Designing a nanobody against Holliday junction resolvase

The surface this nanobody covers on Holliday junction resolvase is one face of a helix and the loop that follows it, with a leucine from another loop alongside. All structures and binding effects here come from computation; none is a laboratory measurement.

Target sequence: MNTLEFKLNLRPQAHQSFKIGRGGIKYKPKKIVDYQNYLRTLVGEQLPNNFVIIPAGTPIIVEYIEYSYAYLKSTPKKRRVPNMPKVTKPDLQDNLNKAFFDALEGLLYEQDQNIVEIKNMSKFYSDSDYIKVKFVY

Starting nanobody: QVQLQESGGGLVQAGGSLRLSCAASGNTSGIRFMGWYRQAPGKEREFVAAIRNDGLIIYADSVKGRFTISRDNAKNTVYLQMNSLKPEDTAVYYCASIARGYWGQGTQVTVSS

The predicted pose of the binder on its target:
């Protein structure tokens, strides 16, 4: 059993559908491209020395993934409880996860379909923007 | 303290090739990733490629298949071989150790059509 655990200090972003540009050409928004490239550099920095990509067919369990956003300035200090649930967009299961796990394909694992279980996923406010995640395989 | 010195920029016709070098000097013992960013006029700096001291490589999708990053650890030098260059690759290219916050001064690459 192998485990990889990351804390990635960046503001979580959701996947966005391709946009239609001039001449009907589809393109990925630059914002999401920059986000996913930055994500890959943060994960790559934290990967063990001589890491070998997890091959296709190897089951991966995500023990947890946490999407943290810094408290809104408008949130009163009295209401700033630890891990305050974020009940606003972006959507957790479809948008945040897709942006995150798509970015790691070809870096951490050969195919994101290797992921067979996500045990805990959460979206909340705290003192800072980050993503925490644990992979077991 | 680390100093990063880029070289190899210049003017080239579309379809051509250039090779950039980045030599690191000073206390380099804590640097894992070295890589390249670029900034075109009026645009934000964007990631190009990075290579870790153990050979792990990351490419931006826009350059994958055309650019090759490599590293000589004995010389503390990273190289970017840029093939099949397009006018869209025109930018100032910066060497970086992003996790440590070190940046070079940049080298201009201009790809004419």
């Amino acid at each position: 059993m192998n485990t990889l655990e990351f804390k990635l200090n960046l503001r979580p972003q959701a996947h966005q559908s391709f946009k239609i540009g001039r001449g009907g050409i589809k393109y990925k928004p630059k914002k999401i491209v920059d986000y996913q490239n930055y994500l890959r550099t943060l994960v790559g920095e934290q990967l063990p020395n001589n890491f070998v990509i997890i091959p296709a067919g190897t089951p991966i369990i995500v023990e947890y993934i946490e999407y943290s956003y810094a408290y809104l300035k408008s949130t009163p200090k009295k209401r700033r409880v630890p891990n305050m649930p974020k009940v606003t967009k972006p959507d957790l299961q479809d948008n945040l996860n897709k942006a995150f796990f798509d970015a790691l394909e070809g870096l951490l694992y050969e195919q994101d379909q290797n992921i067979v279980e996500i045990k805990n996923m959460s979206k909340f406010y705290s003192d800072s923007d980050y993503i925490k995640v644990k992979f077991v395989y | 303290q680390v100093q990063l010195q880029e070289s190899g920029g210049g003017l080239v016709q579309a379809g051509g090739s250039l090779r950039l070098s980045c030599a690191a000097s000073g206390n380099t013992s804590g640097i894992r990733f070295m890589g390249w960013y670029r900034q075109a006029p009026g645009k934000e700096r964007e990631f190009v490629a990075a290579i870790r001291n153990d050979g792990l490589i990351i490419y931006a999708d826009s350059v994958k298949g055309r650019f090759t990053i490599s590293r000589d650890n004995a010389k503390n030098t990273v190289y970017l071989q840029m093939n099949s260059l397009k006018p869209e690759d025109t930018a100032v290219y910066y060497c970086a150790s992003i996790a440590r916050g070190y940046w070079g001064q940049g080298t201009q690459v201009t790809v004419s059509s």

Residues are numbered sequentially along each chain, without antibody conventions. Each candidate makes one edit to the parent sequence, the best nanobody so far.

1. The binder's Asn53, in CDR2, has no steady contact with the target. Is Asn53 to Asp predicted to outperform the parent sequence? No, it is about on par, and the parent stays. Asp53 makes no steady contact either, which may explain the tie. Elsewhere, the binder's Phe33 and Leu56 gain packing while its Arg32 loses contacts.

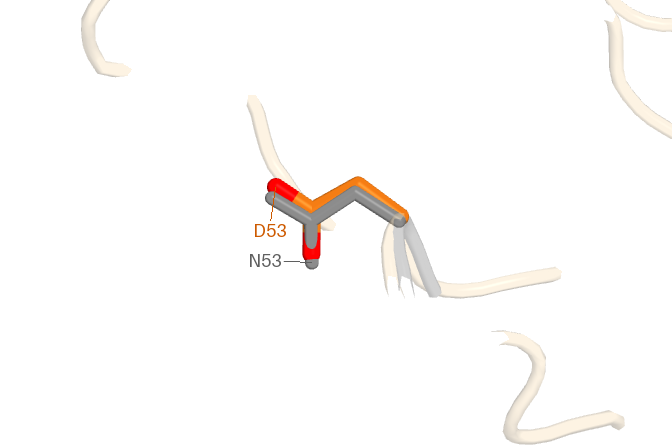
Asn53 to Asp, with no target residue near enough to draw; close-ups show old side chains in gray, new ones in orange and target residues in blue. In every panel, a dashed line is a polar contact in that particular model; the text follows the consensus of the predictions, so the two can differ.

2. Arg52, in CDR2, hydrogen-bonds to the target's backbone at Gly44, Leu47 and Pro48, and packs against Leu47. Is Arg52 to Lys a help, a hindrance or neither? A large predicted hindrance, leaving no reliable bound structure. Lysine keeps the charge, but probably cannot span several backbone carbonyls as arginine's broad guanidinium group can.

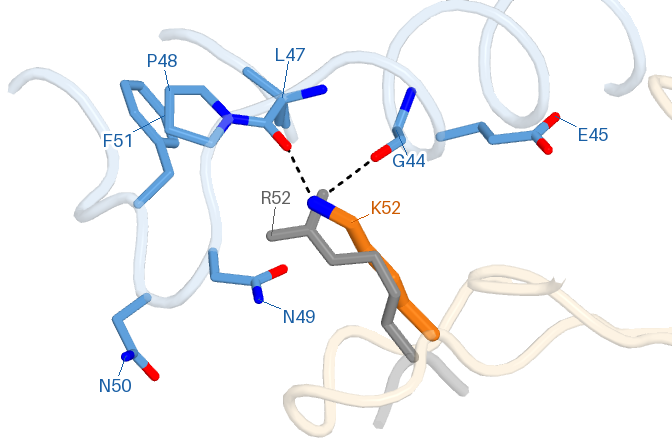
Arg52 to Lys beside target Gly44, Leu47 and Pro48.

3. Ile58, in CDR2, rests against the target's Arg40 and Leu107. Does Ile58 to Leu help or harm binding? It helps, by prediction, and this candidate becomes the parent sequence. Leu58 keeps Arg40 and trades Leu107 for the target's Thr41. Moving the branch one carbon outward may fit the helix better without adding bulk.

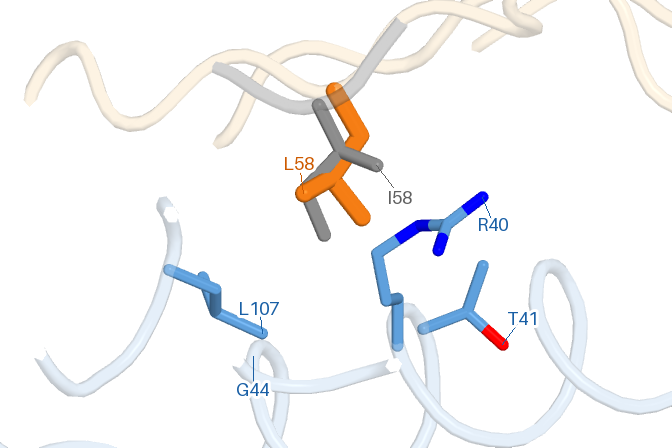
Ile58 to Leu with target Arg40, Thr41, Gly44 and Leu107.

4. In this parent, Ile98 of CDR3 packs against the target's Thr41. Would you rate Ile98 to His positive, negative or null for affinity? Negative, in the prediction. His98 still touches Thr41, so the contacts alone do not explain the loss; a small polar ring may simply pack less well here.

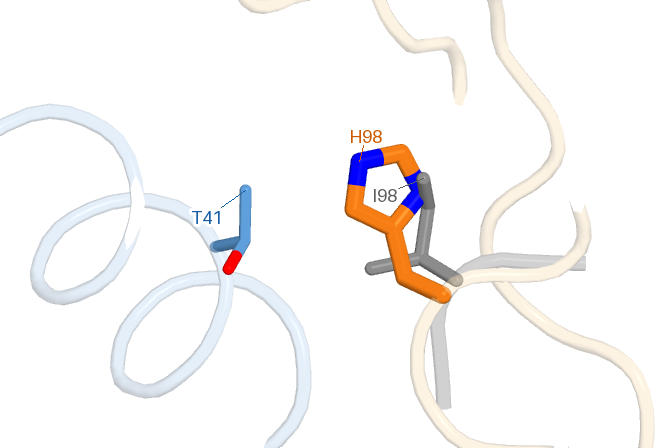
Ile98 to His next to target Thr41.

5. Take that same Ile98, lying on the target's Thr41. Does Ile98 to Lys beat the parent sequence? No, it is predicted to underperform. Lys98 shifts to the target's Tyr38, and the binder's Leu56 loses target Gly44. A new salt bridge between binder Glu46 and target Lys30 apparently cannot make up for the lost packing.

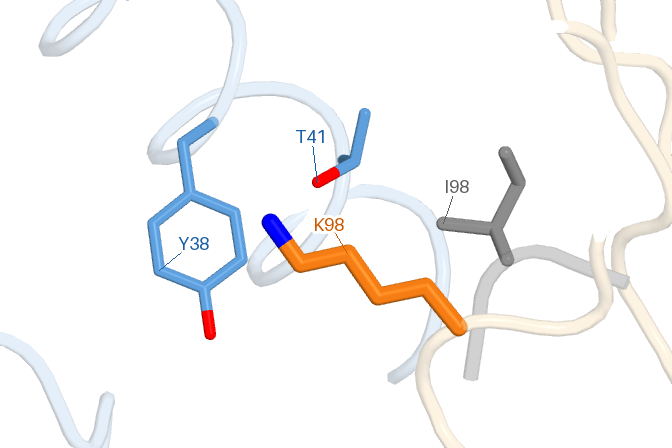
Ile98 to Lys with target Tyr38 and Thr41.

6. Arg32, in CDR1, hydrogen-bonds to the target's Asn49 and to the backbone of Glu45 and Leu47, while packing on Glu45. What is your verdict on Arg32 to Val? A severe hindrance, as computed, with no dependable placement on the target. Valine presumably lacks both the reach and the donors for those bonds.

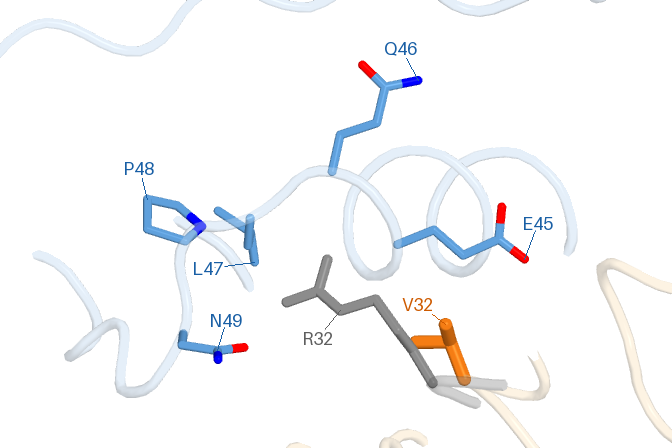
Arg32 to Val near target Glu45, Leu47 and Asn49.

7. Asp54, in CDR2, hydrogen-bonds to the backbone of the target's Asn50. Will Asp54 to Ser help or harm? It is predicted to do great harm, and the binding arrangement becomes uncertain. A short, neutral hydroxyl may be a poor substitute for a carboxylate accepting a bond from the backbone.

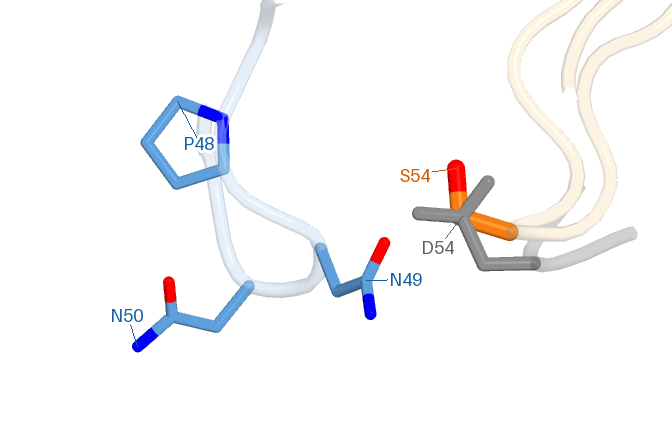
Asp54 to Ser beside target Pro48, Asn49 and Asn50.

8. Phe33, in CDR1, lies over the target's Gly44 and Glu45. Is Phe33 to Gly positive, negative or null? Strongly negative for predicted affinity, with no convincing complex. The target's glycine leaves a flat patch on the helix, and removing the ring probably leaves it uncovered.

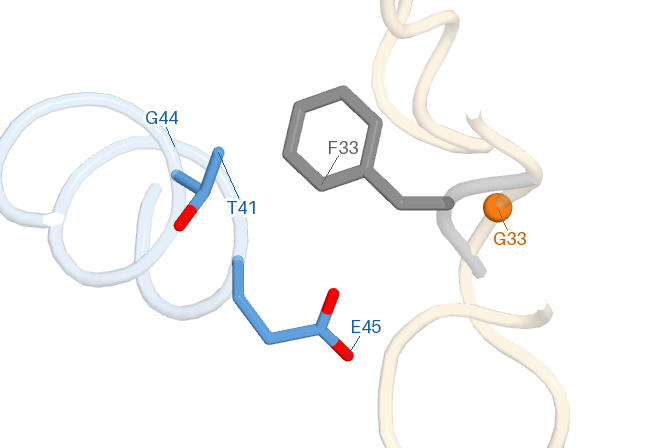
Phe33 to Gly, overlaid on the parent's pose, with target Thr41, Gly44 and Glu45.

9. Return to Ile98 and its contact with the target's Thr41. Can we say that Ile98 to Trp outperforms the parent sequence? Yes, in the prediction, and it becomes the new parent, carrying Leu58 along. Trp98 hydrogen-bonds to Thr41 and packs on both Thr41 and Glu45. The binder's Phe33 also gains Thr41, while its Ala99 loses packing on Glu45. The indole seems to supply a broad surface and a well-placed donor together.

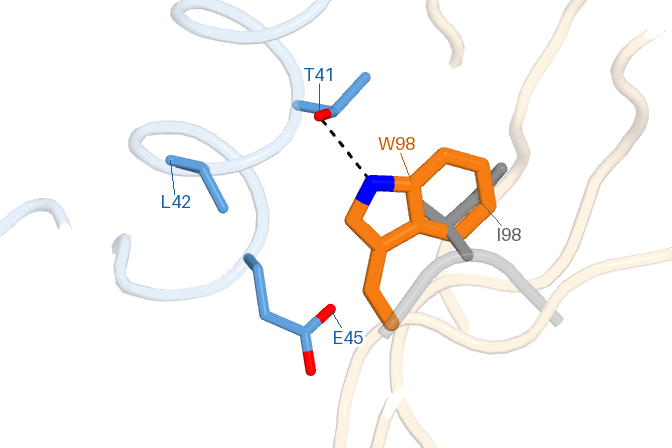
Ile98 to Trp with target Thr41, Leu42 and Glu45.

10. With Trp98 in place, Asp54 still bonds to the target's Asn50 backbone. Is Asp54 to Ser now a help, a hindrance or neither? Again a large predicted hindrance, without a trustworthy bound structure. The gain on the helix apparently cannot offset losing the carboxylate at the loop.

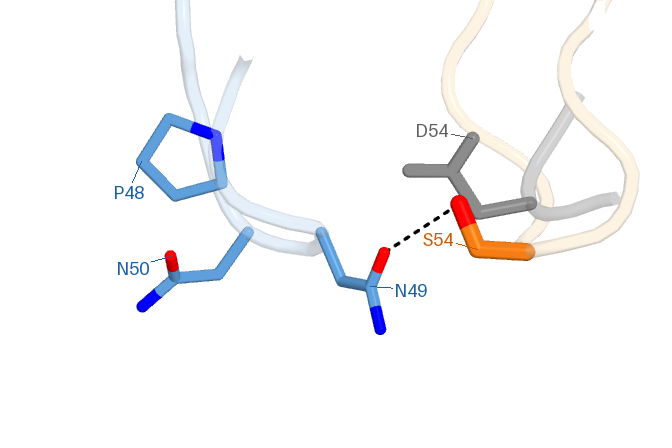
Asp54 to Ser in the Trp98 parent, near target Pro48, Asn49 and Asn50.

11. Phe33 now packs on the target's Thr41, Gly44 and Glu45, with a backbone hydrogen bond to Glu45. Does Phe33 to Tyr help or harm? It harms predicted binding greatly, and no reliable placement emerges. Only a hydroxyl is added, which suggests a snug site with no room or partner for it.

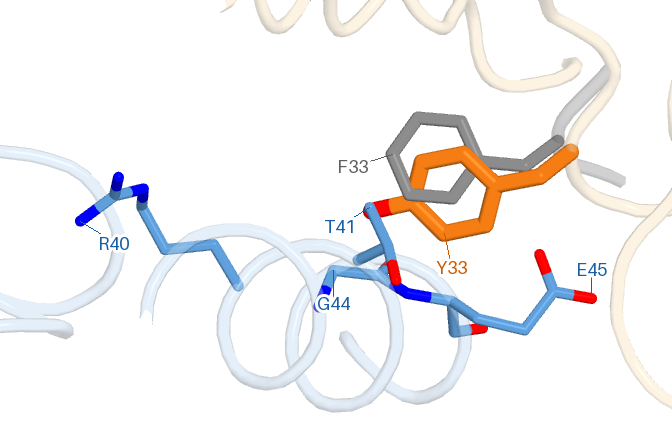
Phe33 to Tyr, overlaid on the parent's pose, with target Arg40, Thr41, Gly44 and Glu45.

12. Trp98 hydrogen-bonds to the target's Thr41 and covers Thr41 and Glu45. How would you rate Trp98 to Tyr? Strongly negative, as modelled. Tyr98 keeps only the packing on Thr41; the binder's Phe33 loses Thr41, and its Ala99 regains Glu45. As with histidine, a single ring seems unable to match the indole's coverage and donor position.

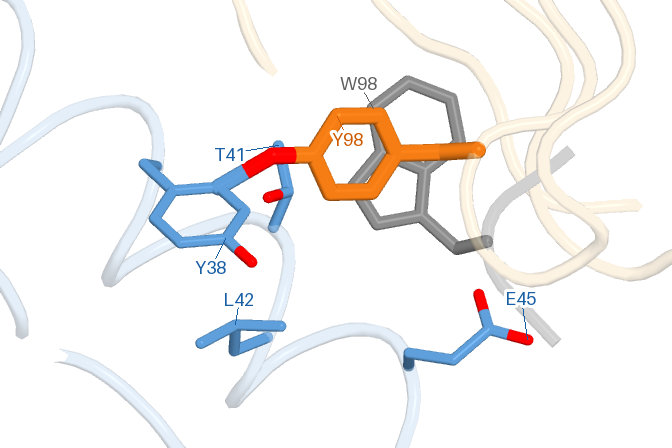
Trp98 to Tyr with target Tyr38, Thr41, Leu42 and Glu45.

13. Consider Asp54 and its bond to the target's Asn50 backbone. Does Asp54 to Leu outperform the parent sequence? No, it is predicted to fall far behind, with its position on the target unresolved. Leucine has a similar branched shape but cannot accept a hydrogen bond, so shape alone seems insufficient.

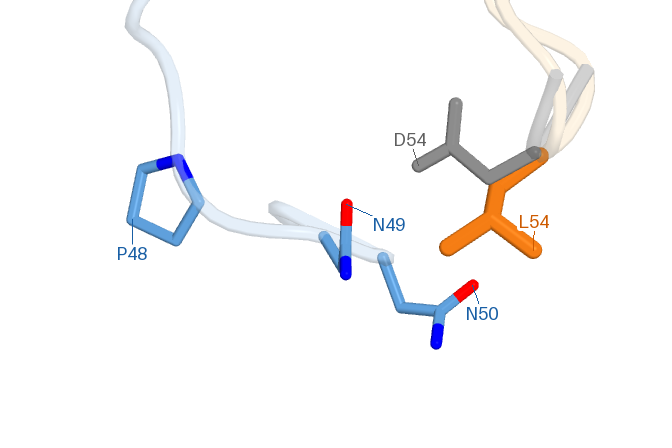
Asp54 to Leu, overlaid on the parent's pose, near target Pro48, Asn49 and Asn50.

14. Ala99, in CDR3, only grazes the target's Glu45. What is your verdict on Ala99 to Glu? A major predicted hindrance, yielding no credible complex. The edit probably brings extra bulk and a negative charge up against the target's own carboxylate.

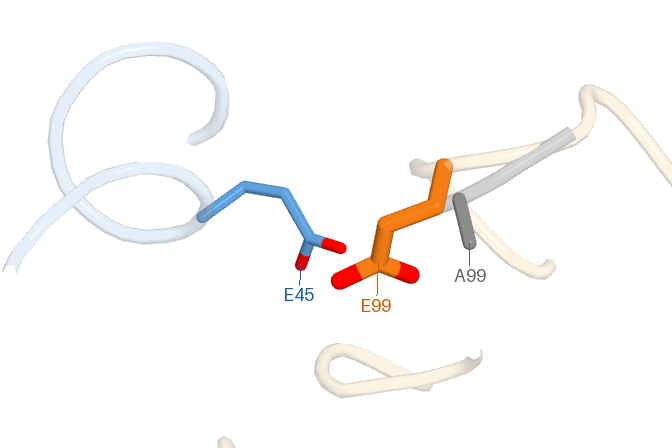
Ala99 to Glu, overlaid on the parent's pose, beside target Glu45.

15. Back at Phe33, the ring covers the target's Thr41, Gly44 and Glu45. Will Phe33 to Ala help or harm? It does heavy harm in the prediction, and the fit to the target becomes uncertain. A methyl group likely covers too little. Together with glycine and tyrosine, this suggests a need for both phenylalanine's size and its nonpolar edge.

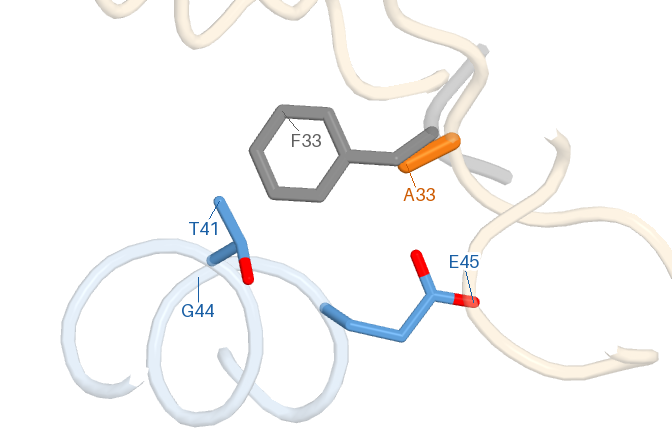
Phe33 to Ala, overlaid on the parent's pose, with target Thr41, Gly44 and Glu45.

16. Leu58 sits against the target's Arg40 and Thr41. Is Leu58 to Phe positive, negative or null? Strongly negative for expected affinity, with no dependable bound arrangement. All three residues tried here are hydrophobic, so shape is the likely issue: a rigid ring may crowd the helix.

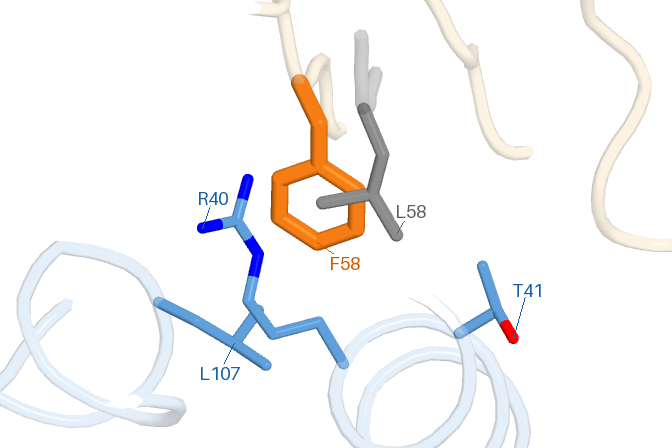
Leu58 to Phe with target Arg40, Thr41 and Leu107.

17. Asp54 holds the target's Asn50 backbone through a hydrogen bond. Does Asp54 to Gln do better than the parent sequence? No, it is computed to be far worse, and no convincing complex forms. Glutamine can accept a bond but is longer and neutral. With serine and leucine, this points to a need for aspartate's charge, its geometry or both.

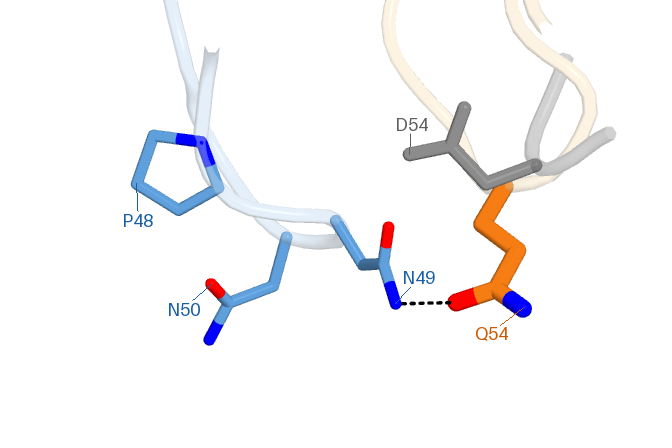
Asp54 to Gln beside target Pro48, Asn49 and Asn50.

18. Arg32 bonds to the target's Asn49 and the backbone of Glu45 and Leu47, and packs on Glu45. Is Arg32 to Lys a help, a hindrance or neither? A large predicted hindrance. Lys32 keeps both contacts with Glu45 but loses Leu47 and Asn49. Positive charge alone seems insufficient, probably because one amino group cannot bridge as many partners.

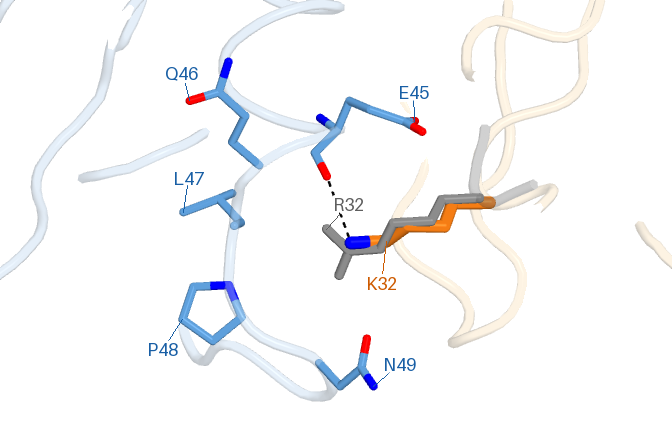
Arg32 to Lys near target Glu45, Leu47 and Asn49.

The best design overall is candidate 9, which carries Ile58 to Leu and Ile98 to Trp. It is predicted to bind better than the starting nanobody, and its interface is modelled with confidence.

Final nanobody: QVQLQESGGGLVQAGGSLRLSCAASGNTSGIRFMGWYRQAPGKEREFVAAIRNDGLILYADSVKGRFTISRDNAKNTVYLQMNSLKPEDTAVYYCASWARGYWGQGTQVTVSS

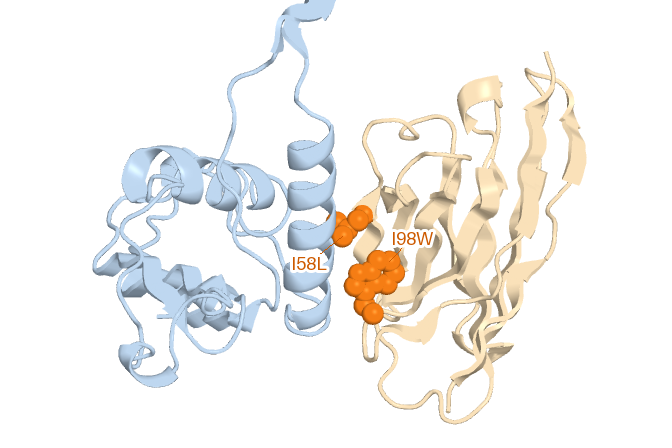
The whole final complex, with the target in pale blue, the binder in pale orange and the changed side chains, Leu58 and Trp98, as orange spheres.

What, then, does this target want? Along its helix, from Arg40 to Glu45, the predictions favor closely fitted, largely nonpolar binder side chains: phenylalanine at 33, leucine at 58 and tryptophan at 98, which adds a hydrogen bond to target Thr41. The binder's Phe47 and Leu56 also pack against the target, though neither is edited here.

Where the helix ends and the loop begins, the predictions favor side chains that grip the target's backbone: arginine at binder positions 32 and 52, and aspartate at 54. Position 53 tolerates Asn or Asp.

They disfavor shrinking Phe33 or giving it a hydroxyl, putting a phenyl ring at 58, using His, Lys or Tyr at 98, replacing Asp54, and placing glutamate at 99 beside the target's Glu45. Even lysine for arginine is predicted to be costly at 32 and 52, so keeping the charge appears to be no substitute for keeping the hydrogen-bond geometry.